Mutating a minibinder against an ArsR-type helix-turn-helix protein

The site on this target, an HTH arsR-type domain-containing protein, posed a problem of mixed chemistry. Arginines and small polar side chains lay beside alanine, leucine and isoleucine, so a binder had to accommodate charged, water-loving groups and nonpolar surface within a short distance of each other. All structures and binding outcomes here were predicted by computation, and none was measured.

Target sequence: MQDAADDASELLKALANRHRLLILCQLIDGERSVGQLAEFLGIRDSTVSQHLALLRRDRIIAGRRDGQTIWYRIESEPARNVIAALYGSFCAV

Starting binder, 85 residues: SNIDLNDDNLIFVGLEFEVIEPGVEFKAEDFSIKNVEVDIEEYEGWIDVDIFAKRSVDYDELFNVVSRVIRELTKYFKLYKMMVN

This is the structural model for those sequences.
């Protein structure tokens, strides 16, 4: 029980960032590349890559490489559930 | 490493390597130090290395870690891309 609260707290800390939330919103419906995410958010690829690396470290997302492109998807079902709950209020304008 | 990766005041260096010589593995612990965290992830035919430090880091330490990663991995892999933020 204490471990579950610690896990949930770490998840919420990882999600407590505007760019990471927006990235995860874009991944709800399918895989995206760094370039696609950067274009959507209007920021540099390097900034997106930093946030993706943080999400990958926490196992919230996973990458699949196809040639020279990495396609990212949400891997954590708890993270997906949290983002889905927020989606209608913040992501689907 | 004890770096809080949710800190917005981080330096990030992302390195992508193409695997030329298969069967060679590196562990993040081979490169990480107290103030510079290294994460390594392998995909099919590719290796990504993510390096994080607080902006207050001793830049000589950060440079030495980045240089060591590049030097050791390019013995077997081809550096394809480097990103800095």
């Amino acid at each position: 029980m204490q471990d579950a609260a610690d896990d949930a707290s770490e998840l919420l800390k990882a999600l407590a960032n505007r760019h990471r939330l927006l990235i995860l919103c874009q991944l709800i419906d399918g895989e995206r590349s760094v370039g696609q995410l950067a274009e959507f958010l209007g920021i540099r690829d390097s900034t997106v890559s930093q946030h993706l690396a943080l999400l990958r470290r926490d196992r919230i997302i996973a990458g699949r490489r196809d040639g020279q492109t990495i396609w990212y998807r949400i891997e954590s079902e708890p993270a997906r559930n949290v983002i889905a709950a927020l989606y209608g209020s913040f992501c689907a304008v | 490493s004890n770096i809080d990766l949710n800190d917005d005041n981080l330096i990030f260096v992302g390195l992508e390597f193409e695997v030329i010589e298969p069967g060679v593995e590196f562990k993040a612990e081979d490169f990480s130090i107290k103030n510079v965290e290294v994460d390594i992830e392998e995909y099919e035919g590719w290796i990504d290395v993510d390096i994080f430090a607080k902006r207050s880091v001793d830049y000589d330490e950060l440079f030495n870690v980045v240089s060591r990663v590049i030097r050791e991995l390019t013995k077997y892999f081809k550096l394809y891309k480097m990103m800095v933020n």

Each variant was made from the incumbent, the best design up to that point, and compared with it.

1. F12M replaced a phenylalanine on binder strand 1 that lay against target helix residues S49, Q50 and A53. Introducing it decreased the predicted affinity. Methionine kept only Q50, and binder N85 lost its hydrogen bond to target R44, although new packing appeared elsewhere on target L54 and R56. A flexible chain probably covered this stretch of helix less well than a flat ring.

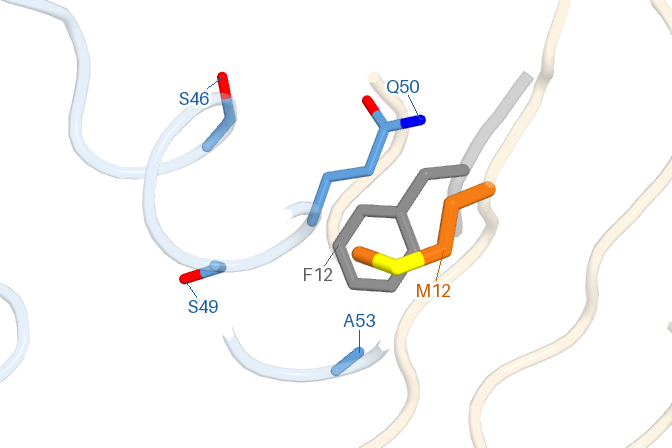
F12M, with the old side chain in gray, the new one in orange, and target S46, S49, Q50 and A53 in blue. The close-ups each come from a single predicted structure, whose polar contacts are dashed; only those that persist from model to model count as bonds in the text.

2. F52R put arginine on binder strand 3, where phenylalanine had rested on target A53 and L54. In brief, the prediction was much worse. The complex could not be modelled with confidence, so new contacts were unknown. A positive charge plausibly suited neither the nonpolar patch nor nearby target R57.

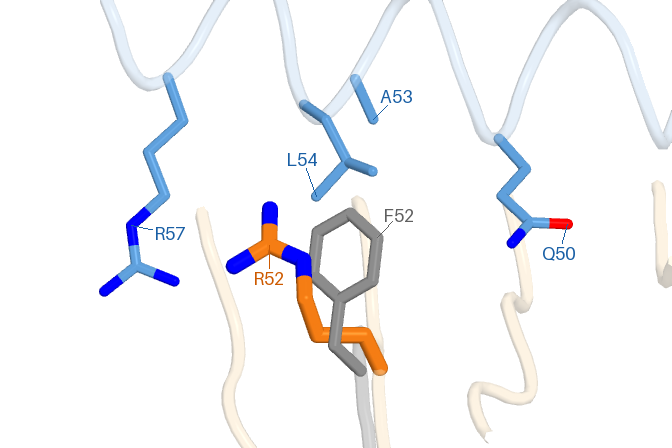
F52R beside target Q50, A53, L54 and R57.

3. E37D shortened an acidic side chain on binder strand 2 that formed a salt bridge with target R57. The computed binding call was no change, and E37 stayed. Aspartate made the same bridge, suggesting that the flexible arginine could accommodate either length.

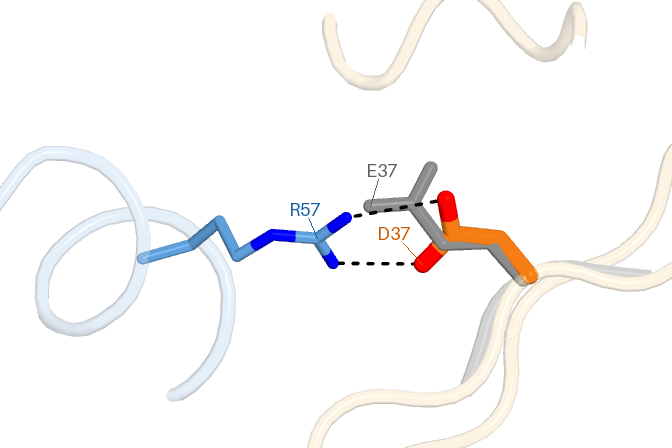
E37D beside target R57.

4. V84A trimmed a residue on binder strand 4 that only grazed target S46. In the modelled complex this was an affinity-neutral change, and it was not kept. Alanine was just as peripheral. Contacts elsewhere were both gained and lost, apparently with little net effect.

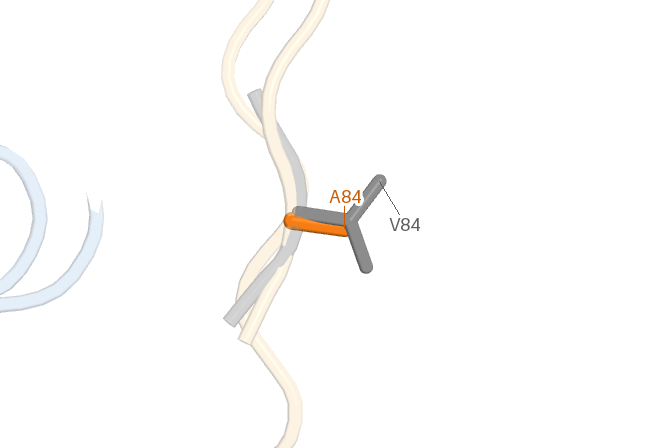
V84A, with no target residue near enough to be drawn.

5. F12Q placed an amide where the binder's ring had covered target S49, Q50 and A53. The binder bearing it was predicted to engage the target far less tightly than the incumbent. No reliable bound arrangement emerged. Glutamine presumably shared methionine's lack of a broad face while also costing more to remove from water.

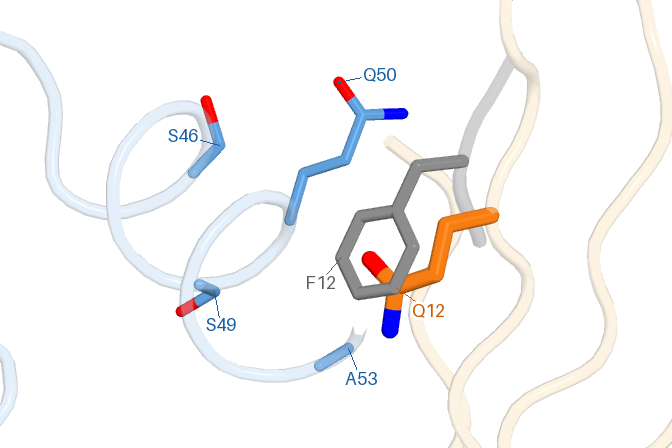
F12Q beside target S46, S49, Q50 and A53.

6. L5V shortened a binder loop residue that touched target L54 and R57. The mutation left the predicted affinity essentially unchanged and was set aside. Valine kept L54 but not R57, while backbone hydrogen bonds linked it to target R20 and binder I3 to target R57. These may have offset the lost packing.

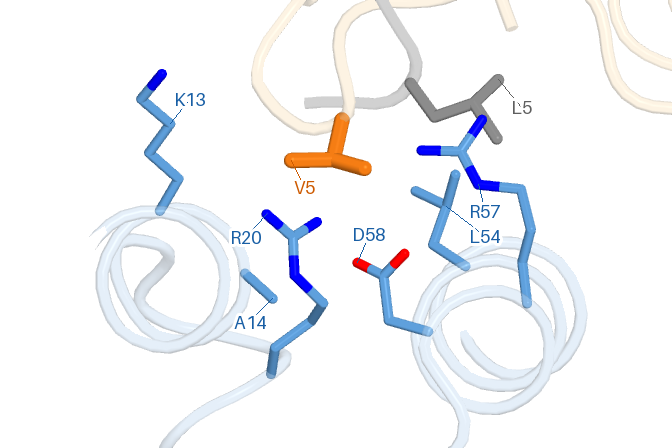
L5V among target K13, A14, R20, L54, R57 and D58.

7. L5Y exchanged the same leucine, still against target L54 and R57, for a larger aromatic residue. In a word, the prediction was neutral, so L5 remained. Tyrosine spread over target K13, A14, R20, L54 and D58, with hydrogen bonds involving R20, D58 and the L54 backbone. The richer contacts did not explain the flat outcome.

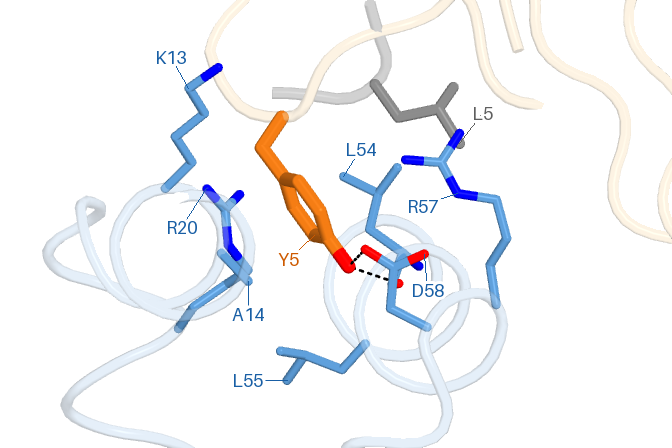
L5Y among target K13, A14, R20, L54, R57 and D58.

8. Y43T and D48Y were made together. Binder Y43, on strand 2, had lain across target G63, R65 and I70, and binder D48, on strand 3, had formed a salt bridge with target R65. The predicted binding call for the pair was a loss. Threonine scarcely reached G63, while the new tyrosine leaned on target R56 and I70 in place of the bridge. Reduced coverage of the target's strands was a plausible cause, but neither mutation was tested alone.

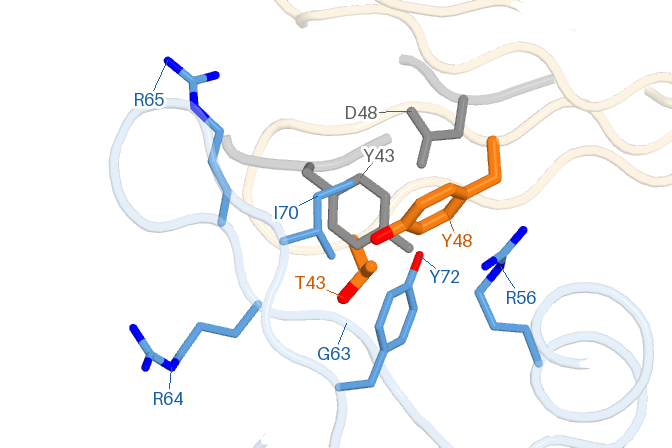
Y43T and D48Y facing target R56, G63, R64, R65, I70 and Y72.

9. F52Y added a hydroxyl to the binder ring that sat on target A53 and L54. For the complex, this was computed to be an affinity-reducing change. The binder's placement was too uncertain to read contacts from. Together with F52R, the result suggested that this patch tolerated added polarity or length poorly.

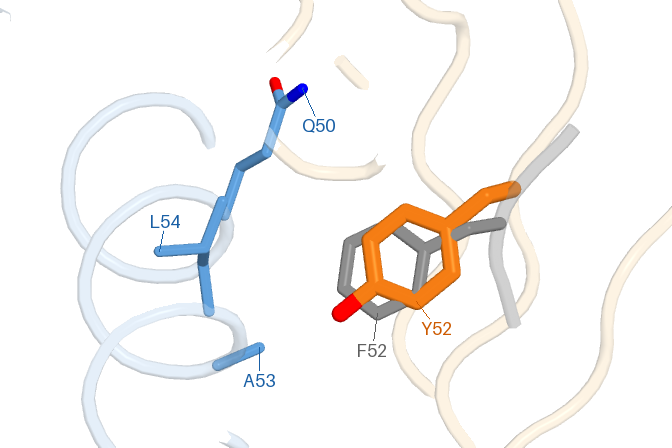
F52Y beside target Q50, A53 and L54.

10. D48I replaced the strand 3 aspartate that paired with target R65 by a branched hydrocarbon. The binder bearing it was expected to engage the target more tightly than the incumbent, until then the starting design, and took its place. Isoleucine packed against target R56, binder W46 reached target I70, and binder E44 and G45 gained backbone hydrogen bonds to target R65. Nonpolar packing and a better seated loop probably outweighed the loss of the R65 salt bridges from binder D48 and E16. Isoleucine's preference for strands may also have helped.

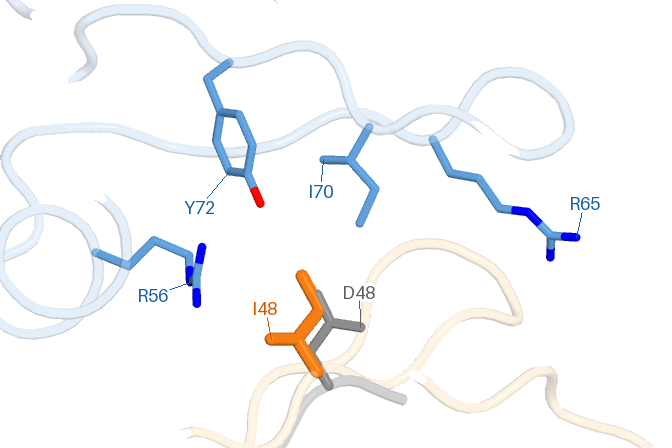
D48I facing target R56, R65, I70 and Y72.

11. E18L and E37I removed acids from binder strands 1 and 2, which in the new incumbent bridged to target R65 and R57, respectively. Introducing both left the predicted affinity about the same, and neither was retained. Each new side chain merely brushed its arginine, while binder D39 gained packing on R57. The bridges may have contributed little overall, as is common for ion pairs near water, though opposing effects could not be excluded.

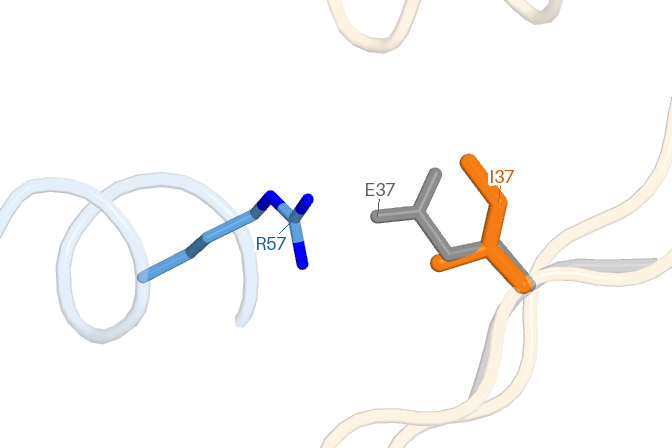
E37I beside target R57.

12. N6H and W46L changed a binder loop asparagine that hydrogen-bonded to target R20 and a strand 3 tryptophan that covered target R65 and I70. The one-word summary of the prediction was better, and both joined D48I in the incumbent. Histidine settled against target K13, A14 and L54 and hydrogen-bonded to target D58, while binder L5 and F52 lost their packing on L54. Leucine kept the tryptophan's partners, and binder D8 gained a hydrogen bond to target N17. The histidine's fit offered a possible explanation, but the benefit could not be assigned to either mutation.

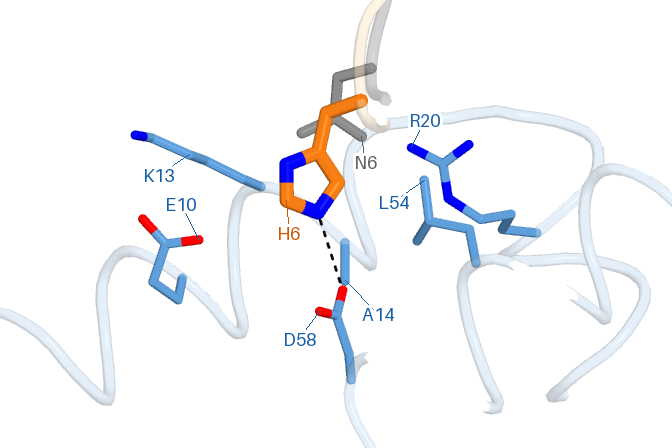
N6H among target E10, K13, A14, R20, L54 and D58.

13. G45D added an acidic side chain to a binder loop glycine that made a backbone hydrogen bond with target R65. The modelled binding call was a loss, so glycine stayed. Despite its complementary charge, aspartate made little contact with R65, which also lost its backbone hydrogen bonds with binder positions 44 and 45 and its bridge to binder E18. Glycine likely allowed a loop shape that aspartate disfavored.

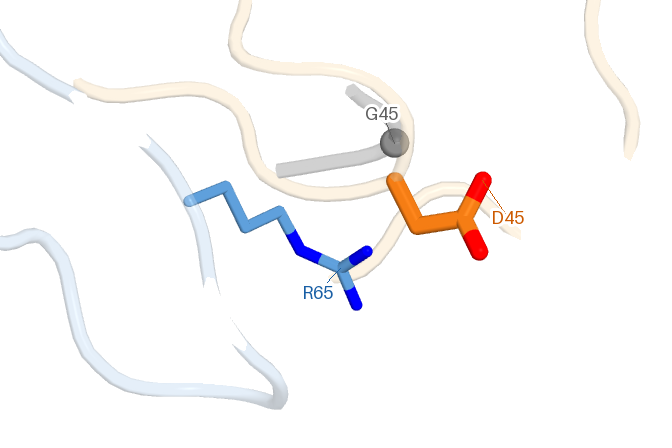
Binder G45D beside target R65.

14. Y43I replaced the strand 2 tyrosine, which by then rested on target R56, G63 and I70. In the predicted complex this was an affinity-enhancing change, and the variant became the incumbent. Isoleucine packed on target G63, R64 and I70, and binder M83 gained contact with target D45. A compact nonpolar side chain seemed to fit the target's strands better than the long phenol.

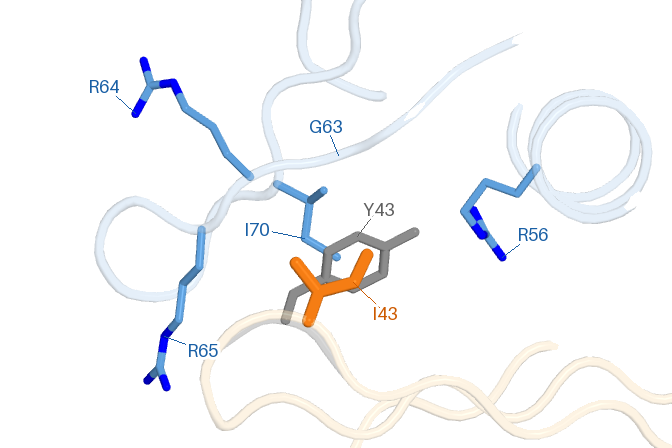
Y43I facing target R56, G63, R64, R65 and I70.

15. I43Q swapped that isoleucine, seated on target G63, R64 and I70, for glutamine. The resulting binder was predicted to hold the target far less tightly than the incumbent. Glutamine retained only G63, and binder E44 and L46 lost their packing on target R65. The position appeared to need hydrocarbon bulk, consistent with threonine's poor reach in the earlier paired variant.

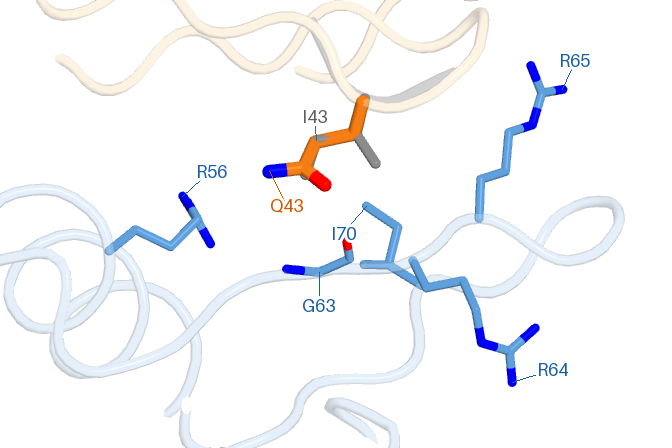
I43Q facing target R56, G63, R64, R65 and I70.

16. F12I put a branched aliphatic residue in place of the binder ring on target S49, Q50 and A53. Introducing it greatly decreased the predicted affinity. Isoleucine touched target Q50 and L54 but gave up S49 and A53. Binder D8 also lost its hydrogen bond to target N17, and binder E41 its bridge to target R56. Alongside methionine and glutamine, this implied that the ring's shape mattered and hydrophobicity alone was insufficient.

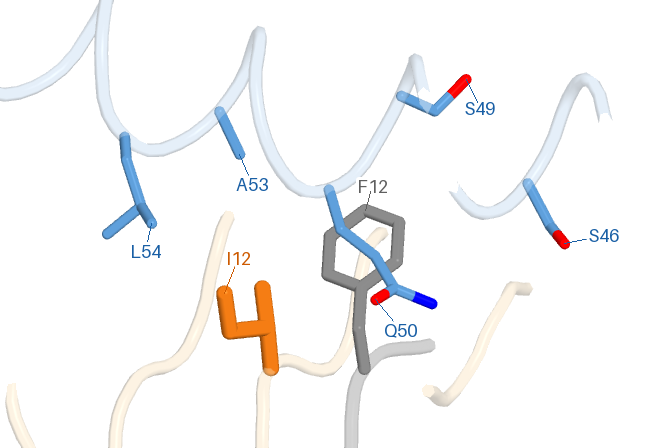
F12I beside target S46, S49, Q50, A53 and L54.

The best design overall was variant 14, carrying N6H, Y43I, W46L and D48I. It was predicted to bind far better than the starting design, and its interface was modelled with confidence.

Final sequence: SNIDLHDDNLIFVGLEFEVIEPGVEFKAEDFSIKNVEVDIEEIEGLIIVDIFAKRSVDYDELFNVVSRVIRELTKYFKLYKMMVN

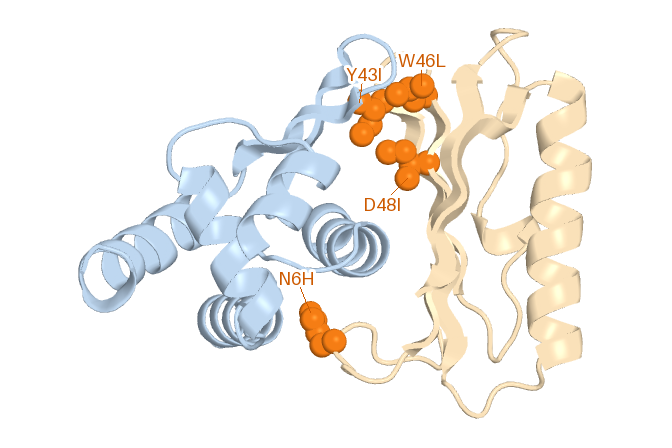
The whole final complex, with the target in pale blue, the binder in pale orange, and side chains that differ from the start as orange spheres.

The predictions favored a binder that laid phenylalanines at positions 12 and 52 on the target helix around A53, and aliphatic side chains at 43, 46 and 48 around target I70 and the neighboring arginines. Isoleucine at 43 and at 48 each had support from a single mutation. Leucine at 46 was supported only together with histidine at 6, which reached target K13, A14 and D58. Glycine was preferred at binder position 45, in the loop beside target R65. Binder acids paired with target R56, R57 and R65, and binder N85 hydrogen-bonded to target R44, S46, T47 and Q50, though most of these polar contacts went untested. Binder positions 5, 18, 37 and 84 tolerated the mutations tried without predicted benefit. The predictions argued against replacing either phenylalanine, putting a polar side chain in place of I43, or trading the loop glycine for an acid simply because an arginine lay nearby.